# Side-chain changes in a minibinder against a UPF0235 protein

The target was UPF0235 protein SAMN07250955_101121, from Alphaproteobacteria.

Target sequence: MTTGPIEVRAGHVLLHLKVTPKARKAEIGGLISDAQGRPRLVVKVTAPPDQGKANAAVLAALAARLGLAISRLELVRGTTAREKTVEIEAEPQLIATALGLDVE

Starting binder sequence: SNLYAGLSPAGQRSLMILLDMMEEAKNSKNREQGIENIMYYMAIVVQENPEMYEVFKKLLEQYKEEFGDDYEEIAKFLEEAAADQ

Here is the predicted structure of the unmutated complex.
């Protein structure tokens, strides 16, 4: 089941993102459609586009917002791209509520 | 052990998450990435919760020997993140 950038799987969630590096401040919010029409959650990070730094900043921002151990998050797609997918070991409703997303 | 005293539940959770990251990084073959994770996590939490700066600084100091030269990089990153408030 897919609701916006959230794709529900058995036992985990896939969260589809559009990452903006070199932002003035870390922020999570806003939706944008990618070229395939998939909704992506916009994540702005202060880190440079360097893949290790940007990836660390994205996971850190999500862990902080969700209140989850970073070990429950894994970058599963887009390691070197701004369109990323993060796998999260948590209930979809908790994720959607924390991110201000619709869970219908 | 006294680092948790006076923290909100959210603050205690952030501290536990950081502690887990510190333990993993000191024992990890992917240490460089672990340090990046730690630095950005601390910065993001302190950006939204400035009161966490002193608590995170104290936790980080407990790892000074384990991180060696990397400790100074991590400590400076945390200090700069707090100053940008």
């Amino acid at each position: 089941m897919t609701t916006g950038p959230i794709e529900v799987r058995a036992g985990h969630v896939l969260l589809h993102l559009k990452v903006t590096p070199k932002a003035r401040k870390a922020e999570i919010g806003g939706l944008i459609s990618d070229a395939q029409g998939r909704p992506r959650l916009v994540v702005k990070v202060t880190a440079p586009p360097d893949q290790g730094k940007a990836n660390a900043a994205v996971l850190a921002a999500l862990a902080a917002r969700l209140g989850l151990a970073i070990s429950r998050l894994e970058l599963v797609r887009g390691t070197t791209a701004r369109e990323k997918t993060v796998e999260i070991e948590a209930e979809p409703q908790l994720i959607a509520t924390a991110l201000g997303l619709d869970v219908e | 052990s006294n680092l948790y005293a006076g923290l909100s539940p959210a603050g205690q959770r952030s501290l536990m998450i950081l502690l887990d990251m510190m333990e993993e990084a000191k024992n990890s073959k992917n240490r460089e990435q672990g340090i990046e994770n730690i630095m950005y996590y601390m910065a993001i939490v302190v950006q939204e919760n400035p009161e966490m700066y002193e608590v995170f600084k104290k936790l980080l100091e407990q790892y000074k020997e384990e991180f060696g030269d990397d400790y100074e990089e991590i400590a400076k990153f945390l200090e700069e993140a707090a100053a940008d408030q």

All structures and outcomes described here were predicted by a model, and none was measured.

## Step 1. Positions 37 and 41

Changing the binder from N to S at position 37 and Y to R at position 41 was predicted to be severely damaging. In the starting design, both residues lay on helix 2, with N37 against target I70 and Y41 over target A60, A63 and A64. Afterwards, the model could not place the binder reliably. A charged arginine probably suited the alanine surface poorly, but neither change was tested alone.

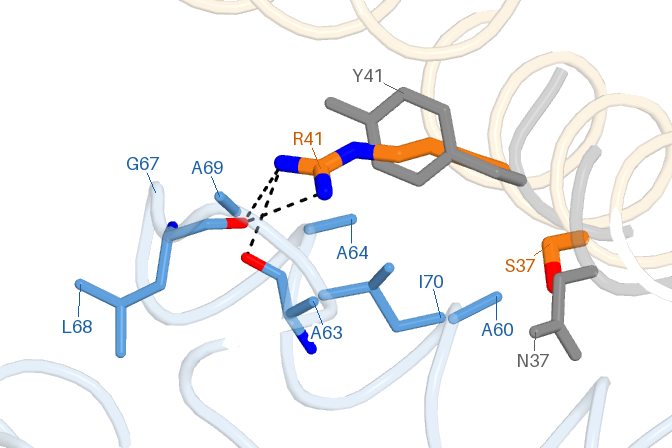
N to S at position 37 and Y to R at position 41 near target A60, A63, A64 and I70, with old side chains gray, new ones orange and target residues blue. Throughout, dashed lines are the polar contacts of just the one model drawn; some don't hold up in repeat predictions, and the text doesn't count them.

## Step 2. Position 33

With Q to D at position 33, predicted binding was weaker. On binder helix 2, Q33 had rested against target G52 and hydrogen-bonded to its backbone. The aspartate, perhaps too short to reach, made no lasting contact. Binder I17, Y40 and Y41 also lost touch with target A69, A56 and A60, respectively.

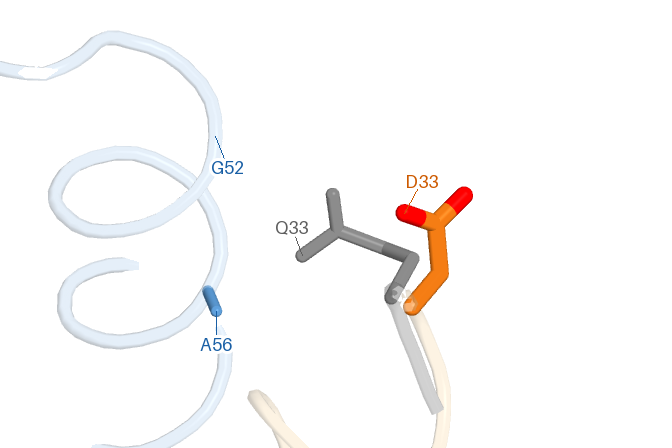
Q to D at position 33, with target G52 and A56.

## Step 3. Position 41

Y to F at position 41 was predicted to be tolerated. The ring kept target A63 and A64 but left A60, while binder I44 gained a contact with target A26. The hydroxyl therefore seemed dispensable here. With no clear gain, the starting design remained the parent sequence.

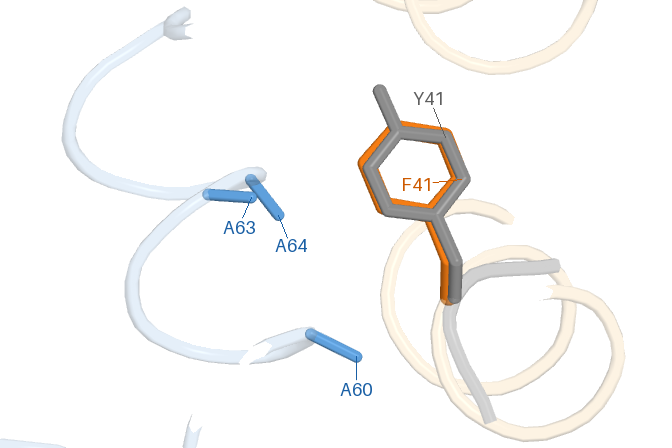
Y to F at position 41, beside target A60, A63 and A64.

## Step 4. Position 40

Y to F at position 40 made the design far less likely to bind, by the model. Y40, on binder helix 2, had nestled among target A47, K53, A56 and A57, and the variant had no dependable bound arrangement. Only the hydroxyl had been removed, which suggested an important polar role, although no hydrogen bond was identified to explain the loss.

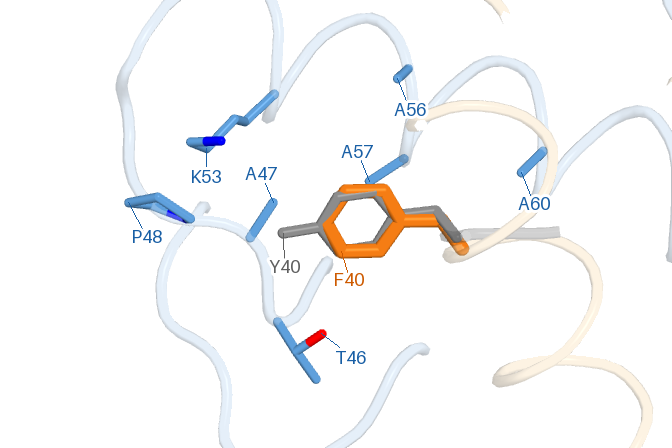
Y to F at position 40, among target A47, K53, A56 and A57.

## Step 5. Position 40

The design with Y to V at position 40 was predicted to bind much worse. The model again failed to settle on a complex. Valine, small and branched close to the backbone, probably could not span the space from target loop residue A47 to helical A56 and A57 as tyrosine had.

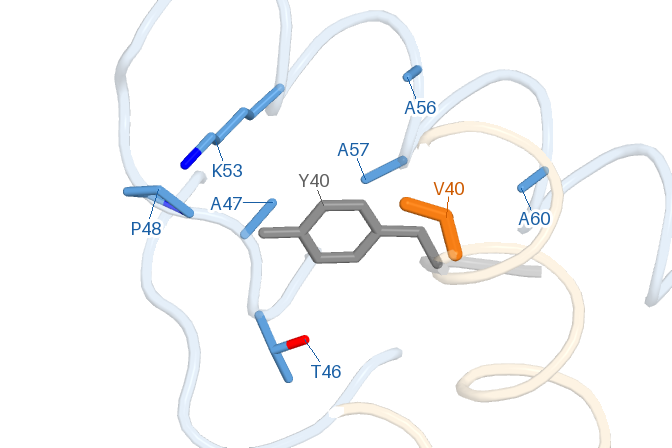
Y to V at position 40, with target A47, K53, A56 and A57.

## Step 6. Position 40

Predicted binding was far weaker after Y to I at position 40. No trustworthy contacts replaced those of the tyrosine with target A47, K53, A56 and A57. Isoleucine offered more nonpolar bulk than valine, but taken with the phenylalanine result, this implied that hydrophobicity alone did not satisfy the site.

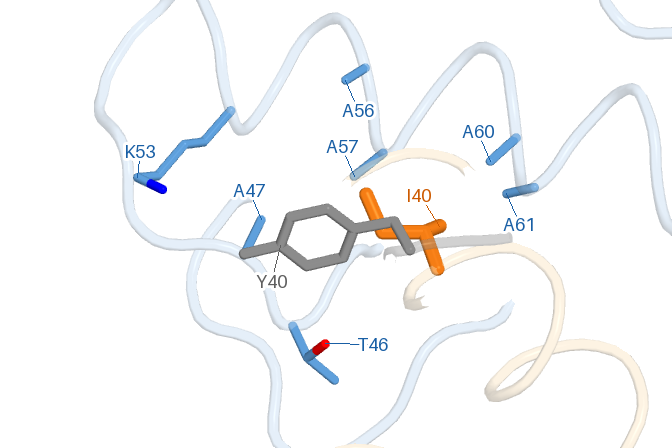
Y to I at position 40, near target A47, K53, A56 and A57.

## Step 7. Positions 41 and 44

Together, Y to F at position 41 and I to F at position 44 were predicted to be advantageous. On binder helix 2, I44 had touched target A60 and A61, whereas F44 reached A26, I28, A61 and A64. Binder F41 retained only target A64, and binder Q33 lost its hydrogen bond to target G52.

The larger side chain at position 44 thus bridged a loop, a strand and a helix of the target. Because the change at position 41 had been neutral alone, this wider nonpolar packing was the likelier source of the gain. Both changes entered the parent sequence.

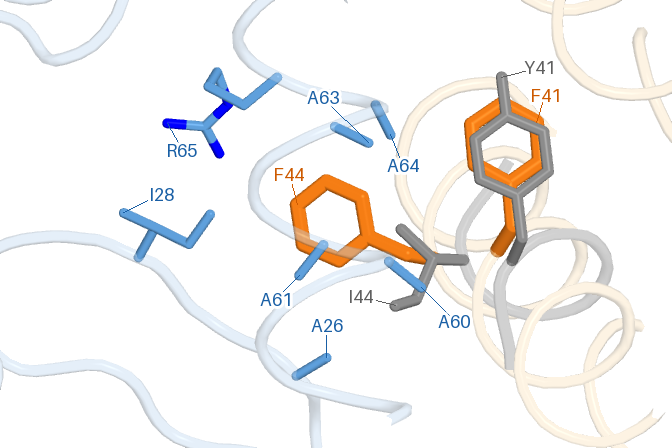
Y to F at position 41 and I to F at position 44, with target A26, I28, A60, A61 and A64.

## Step 8. Position 69

D to G at position 69 left predicted binding about the same. This site on binder helix 4 had no persistent contact with the target before or after, so little effect on the interface was to be expected. The change was not kept.

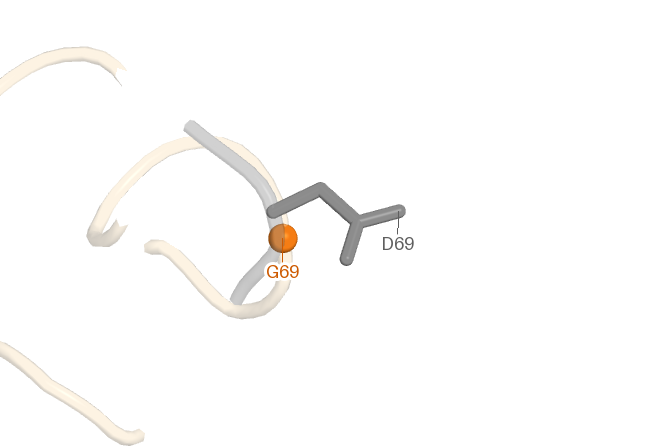
D to G at position 69, with no target residue near enough to be drawn.

## Step 9. Positions 41 and 47

Combining F to W at position 41 with Q to V at position 47 was predicted to be damaging. The tryptophan extended beyond target A64 to A60, A63 and I70, and binder F44 picked up target E27, but binder M21 lost target I70. Farther along helix 2, Q47 had lain against target K25 and hydrogen-bonded to the backbone of A26, which valine merely grazed. Either crowding by the larger ring or the loss of the glutamine's interactions could have been responsible.

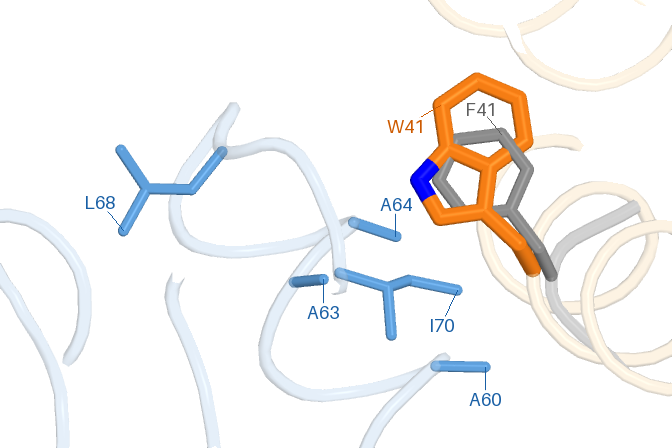
F to W at position 41, with target A60, A63, A64 and I70.

## Step 10. Position 36

E to D at position 36 made the design more likely to bind, by the model. From binder helix 2, both acids formed a salt bridge with target K53, so the contacts did not explain the difference. Possibly the shorter aspartate gave up less freedom of movement in forming the same ion pair. The change was carried into the parent sequence.

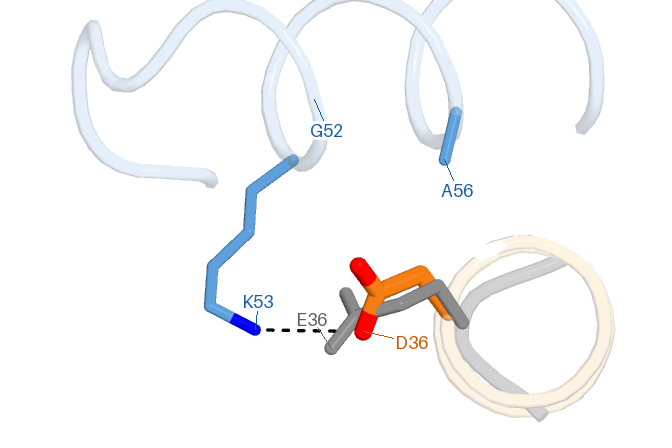
E to D at position 36, beside target G52, K53 and A56.

## Step 11. Position 19

The model predicted L to E at position 19 to be tolerated. Neither residue engaged the target steadily from this site on binder helix 1, which probably explained why adding a charge mattered so little. The parent sequence retained leucine.

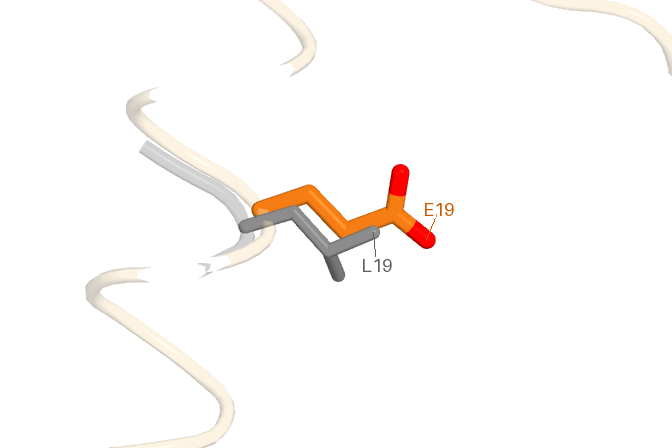
L to E at position 19, with no target residue close enough to appear.

## Step 12. Positions 21 and 48

A design carrying M to R at position 21 and E to D at position 48 was predicted to bind worse. On binder helix 1, arginine met target I70 as methionine had. On helix 2, D48 formed a salt bridge with target K25, where E48 had lacked a regular partner. The cost of a charge beside nonpolar I70 may have outweighed the new ion pair, though the two changes were not separated.

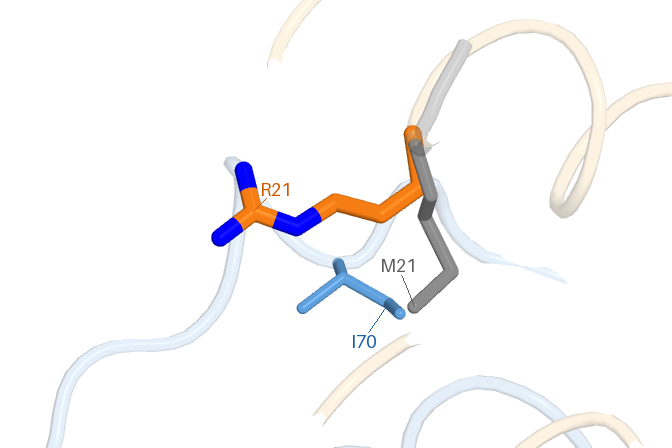
M to R at position 21, next to target I70.

## Step 13. Position 41

F to L at position 41 weakened predicted binding. In the current parent sequence, F41 lay on target A60 and A64. Leucine touched the same residues, but R13 on binder helix 1 lost its contact with target G67. A flat ring may have covered the alanines better and helped to hold the neighboring binder helix in place.

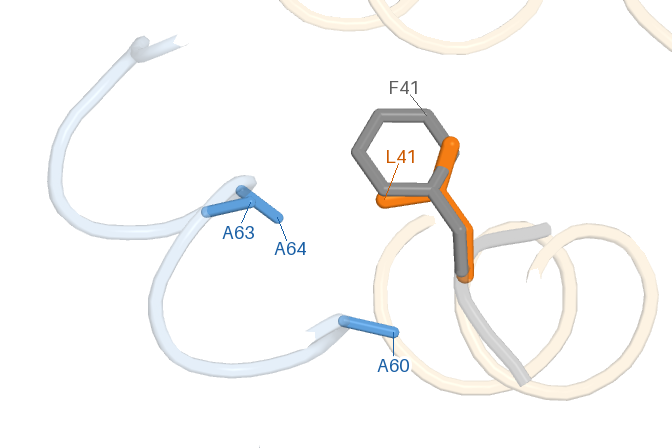
F to L at position 41, with target A60, A63 and A64.

## Step 14. Position 40

Y to I at position 40, repeated in the newer parent sequence, was predicted to be highly damaging. The tyrosine's contacts had by then narrowed to target A47 and A57, yet without it the binder's placement became uncertain. The gains made elsewhere had apparently not relieved the dependence on this residue.

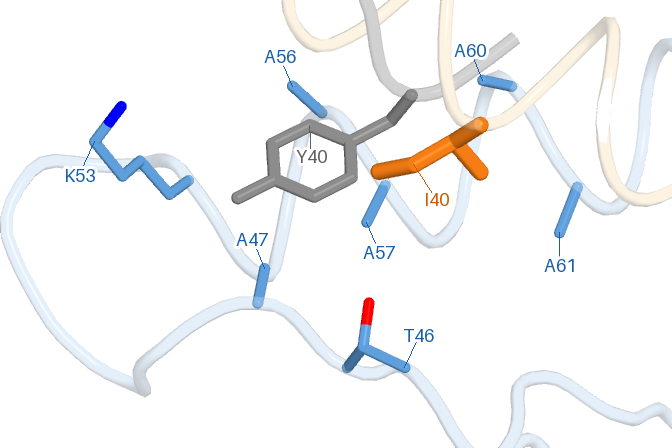
Y to I at position 40, among target T46, A47, A57 and A60.

## Step 15. Position 37

Predicted binding was stronger with N to I at position 37. Asparagine had touched target I70, and isoleucine kept that contact while adding target A56. An amide is costly to bury without hydrogen-bond partners, so a hydrocarbon side chain plausibly matched these nonpolar neighbors better. I37 became part of the parent sequence.

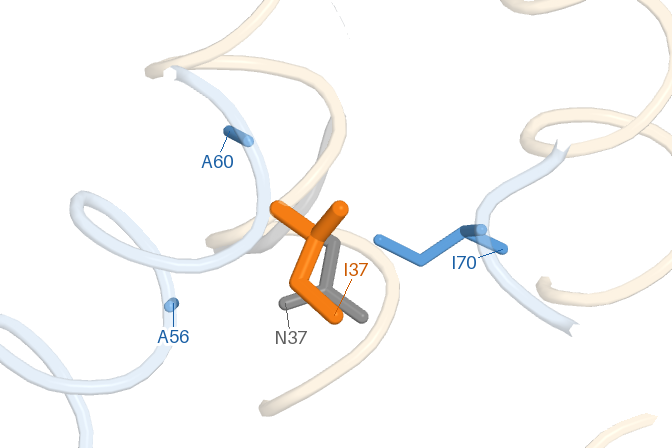
N to I at position 37, with target A56, A60 and I70.

## Step 16. Position 17

After I to L at position 17, the design was about as likely to bind, by the model. On binder helix 1, leucine preserved the contacts with target loop residues G67 and L68 and added A69, while binder F41 lost target A60. The two isomers appeared to serve equally well, and isoleucine stayed.

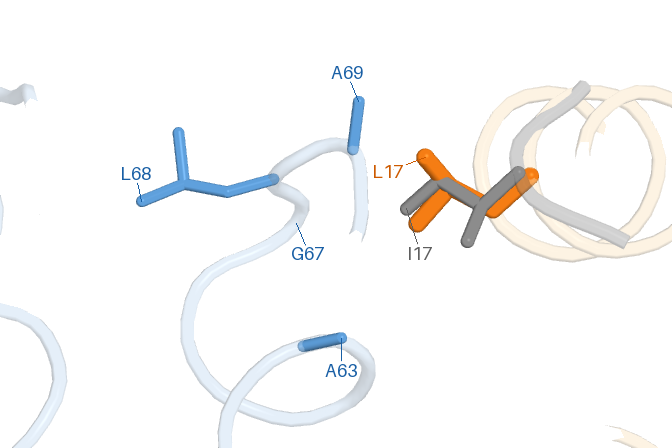
I to L at position 17, beside target G67, L68 and A69.

## Step 17. Position 47

Q to G at position 47 was predicted to be tolerated. The packing against target K25 and the hydrogen bond to target A26 disappeared, while binder E48 gained a salt bridge with target R65. Either that bridge compensated or the glutamine had contributed little, so its lost hydrogen bond was a doubtful explanation for step 9. The change was not adopted.

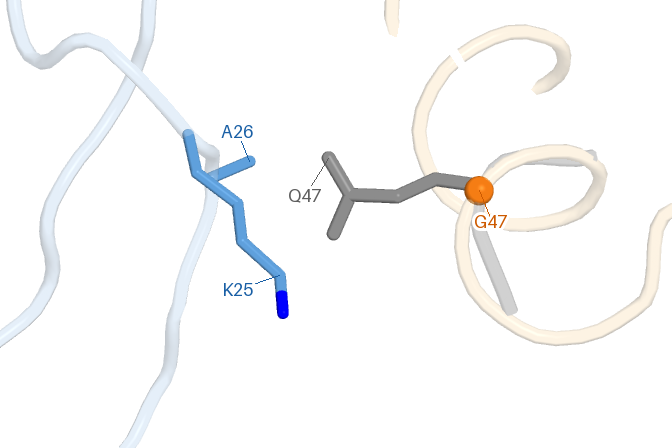
Q to G at position 47, with target K25 and A26.

## The final design and what the target favored

The best design came from step 15. It carried E to D at position 36, N to I at position 37, Y to F at position 41 and I to F at position 44. It was predicted to bind far better than the starting design, and its interface was modelled with confidence.

Final binder sequence: SNLYAGLSPAGQRSLMILLDMMEEAKNSKNREQGIDIIMYFMAFVVQENPEMYEVFKKLLEQYKEEFGDDYEEIAKFLEEAAADQ

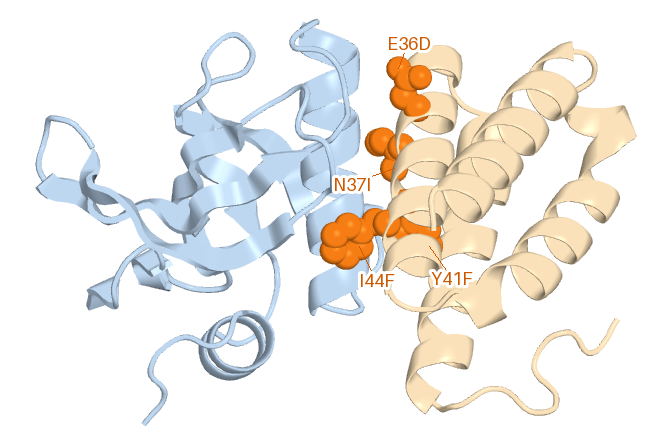
The whole final complex, with the target pale blue, the binder pale orange and side chains that differ from the start as orange spheres.

The predictions favored a binder whose helix 2 laid aromatic and aliphatic side chains along the target's alanine-rich helix. The strictest preference was for tyrosine at position 40, against target A47 and A57. Position 41 accepted phenylalanine or tyrosine over target A64, while phenylalanine at position 44 appeared to help by reaching target A26 and I28. Nonpolar isoleucine suited position 37, between target A56 and I70, and the shorter acid, aspartate, was preferred at position 36 opposite target K53. From binder helix 1, R13, I17 and M21 covered the target from G67 to I70, with leucine an equal alternative at position 17.

Above all, the predictions argued against replacing binder Y40, even with phenylalanine. They also disfavored leucine at position 41 and, in the starting design, aspartate at position 33. Arginine at position 21 or 41 and tryptophan at position 41 were suspect, although each was tried only alongside another change. Additional contacts did not in themselves ensure stronger predicted binding, and the changes away from the interface, at positions 19 and 69, brought no benefit.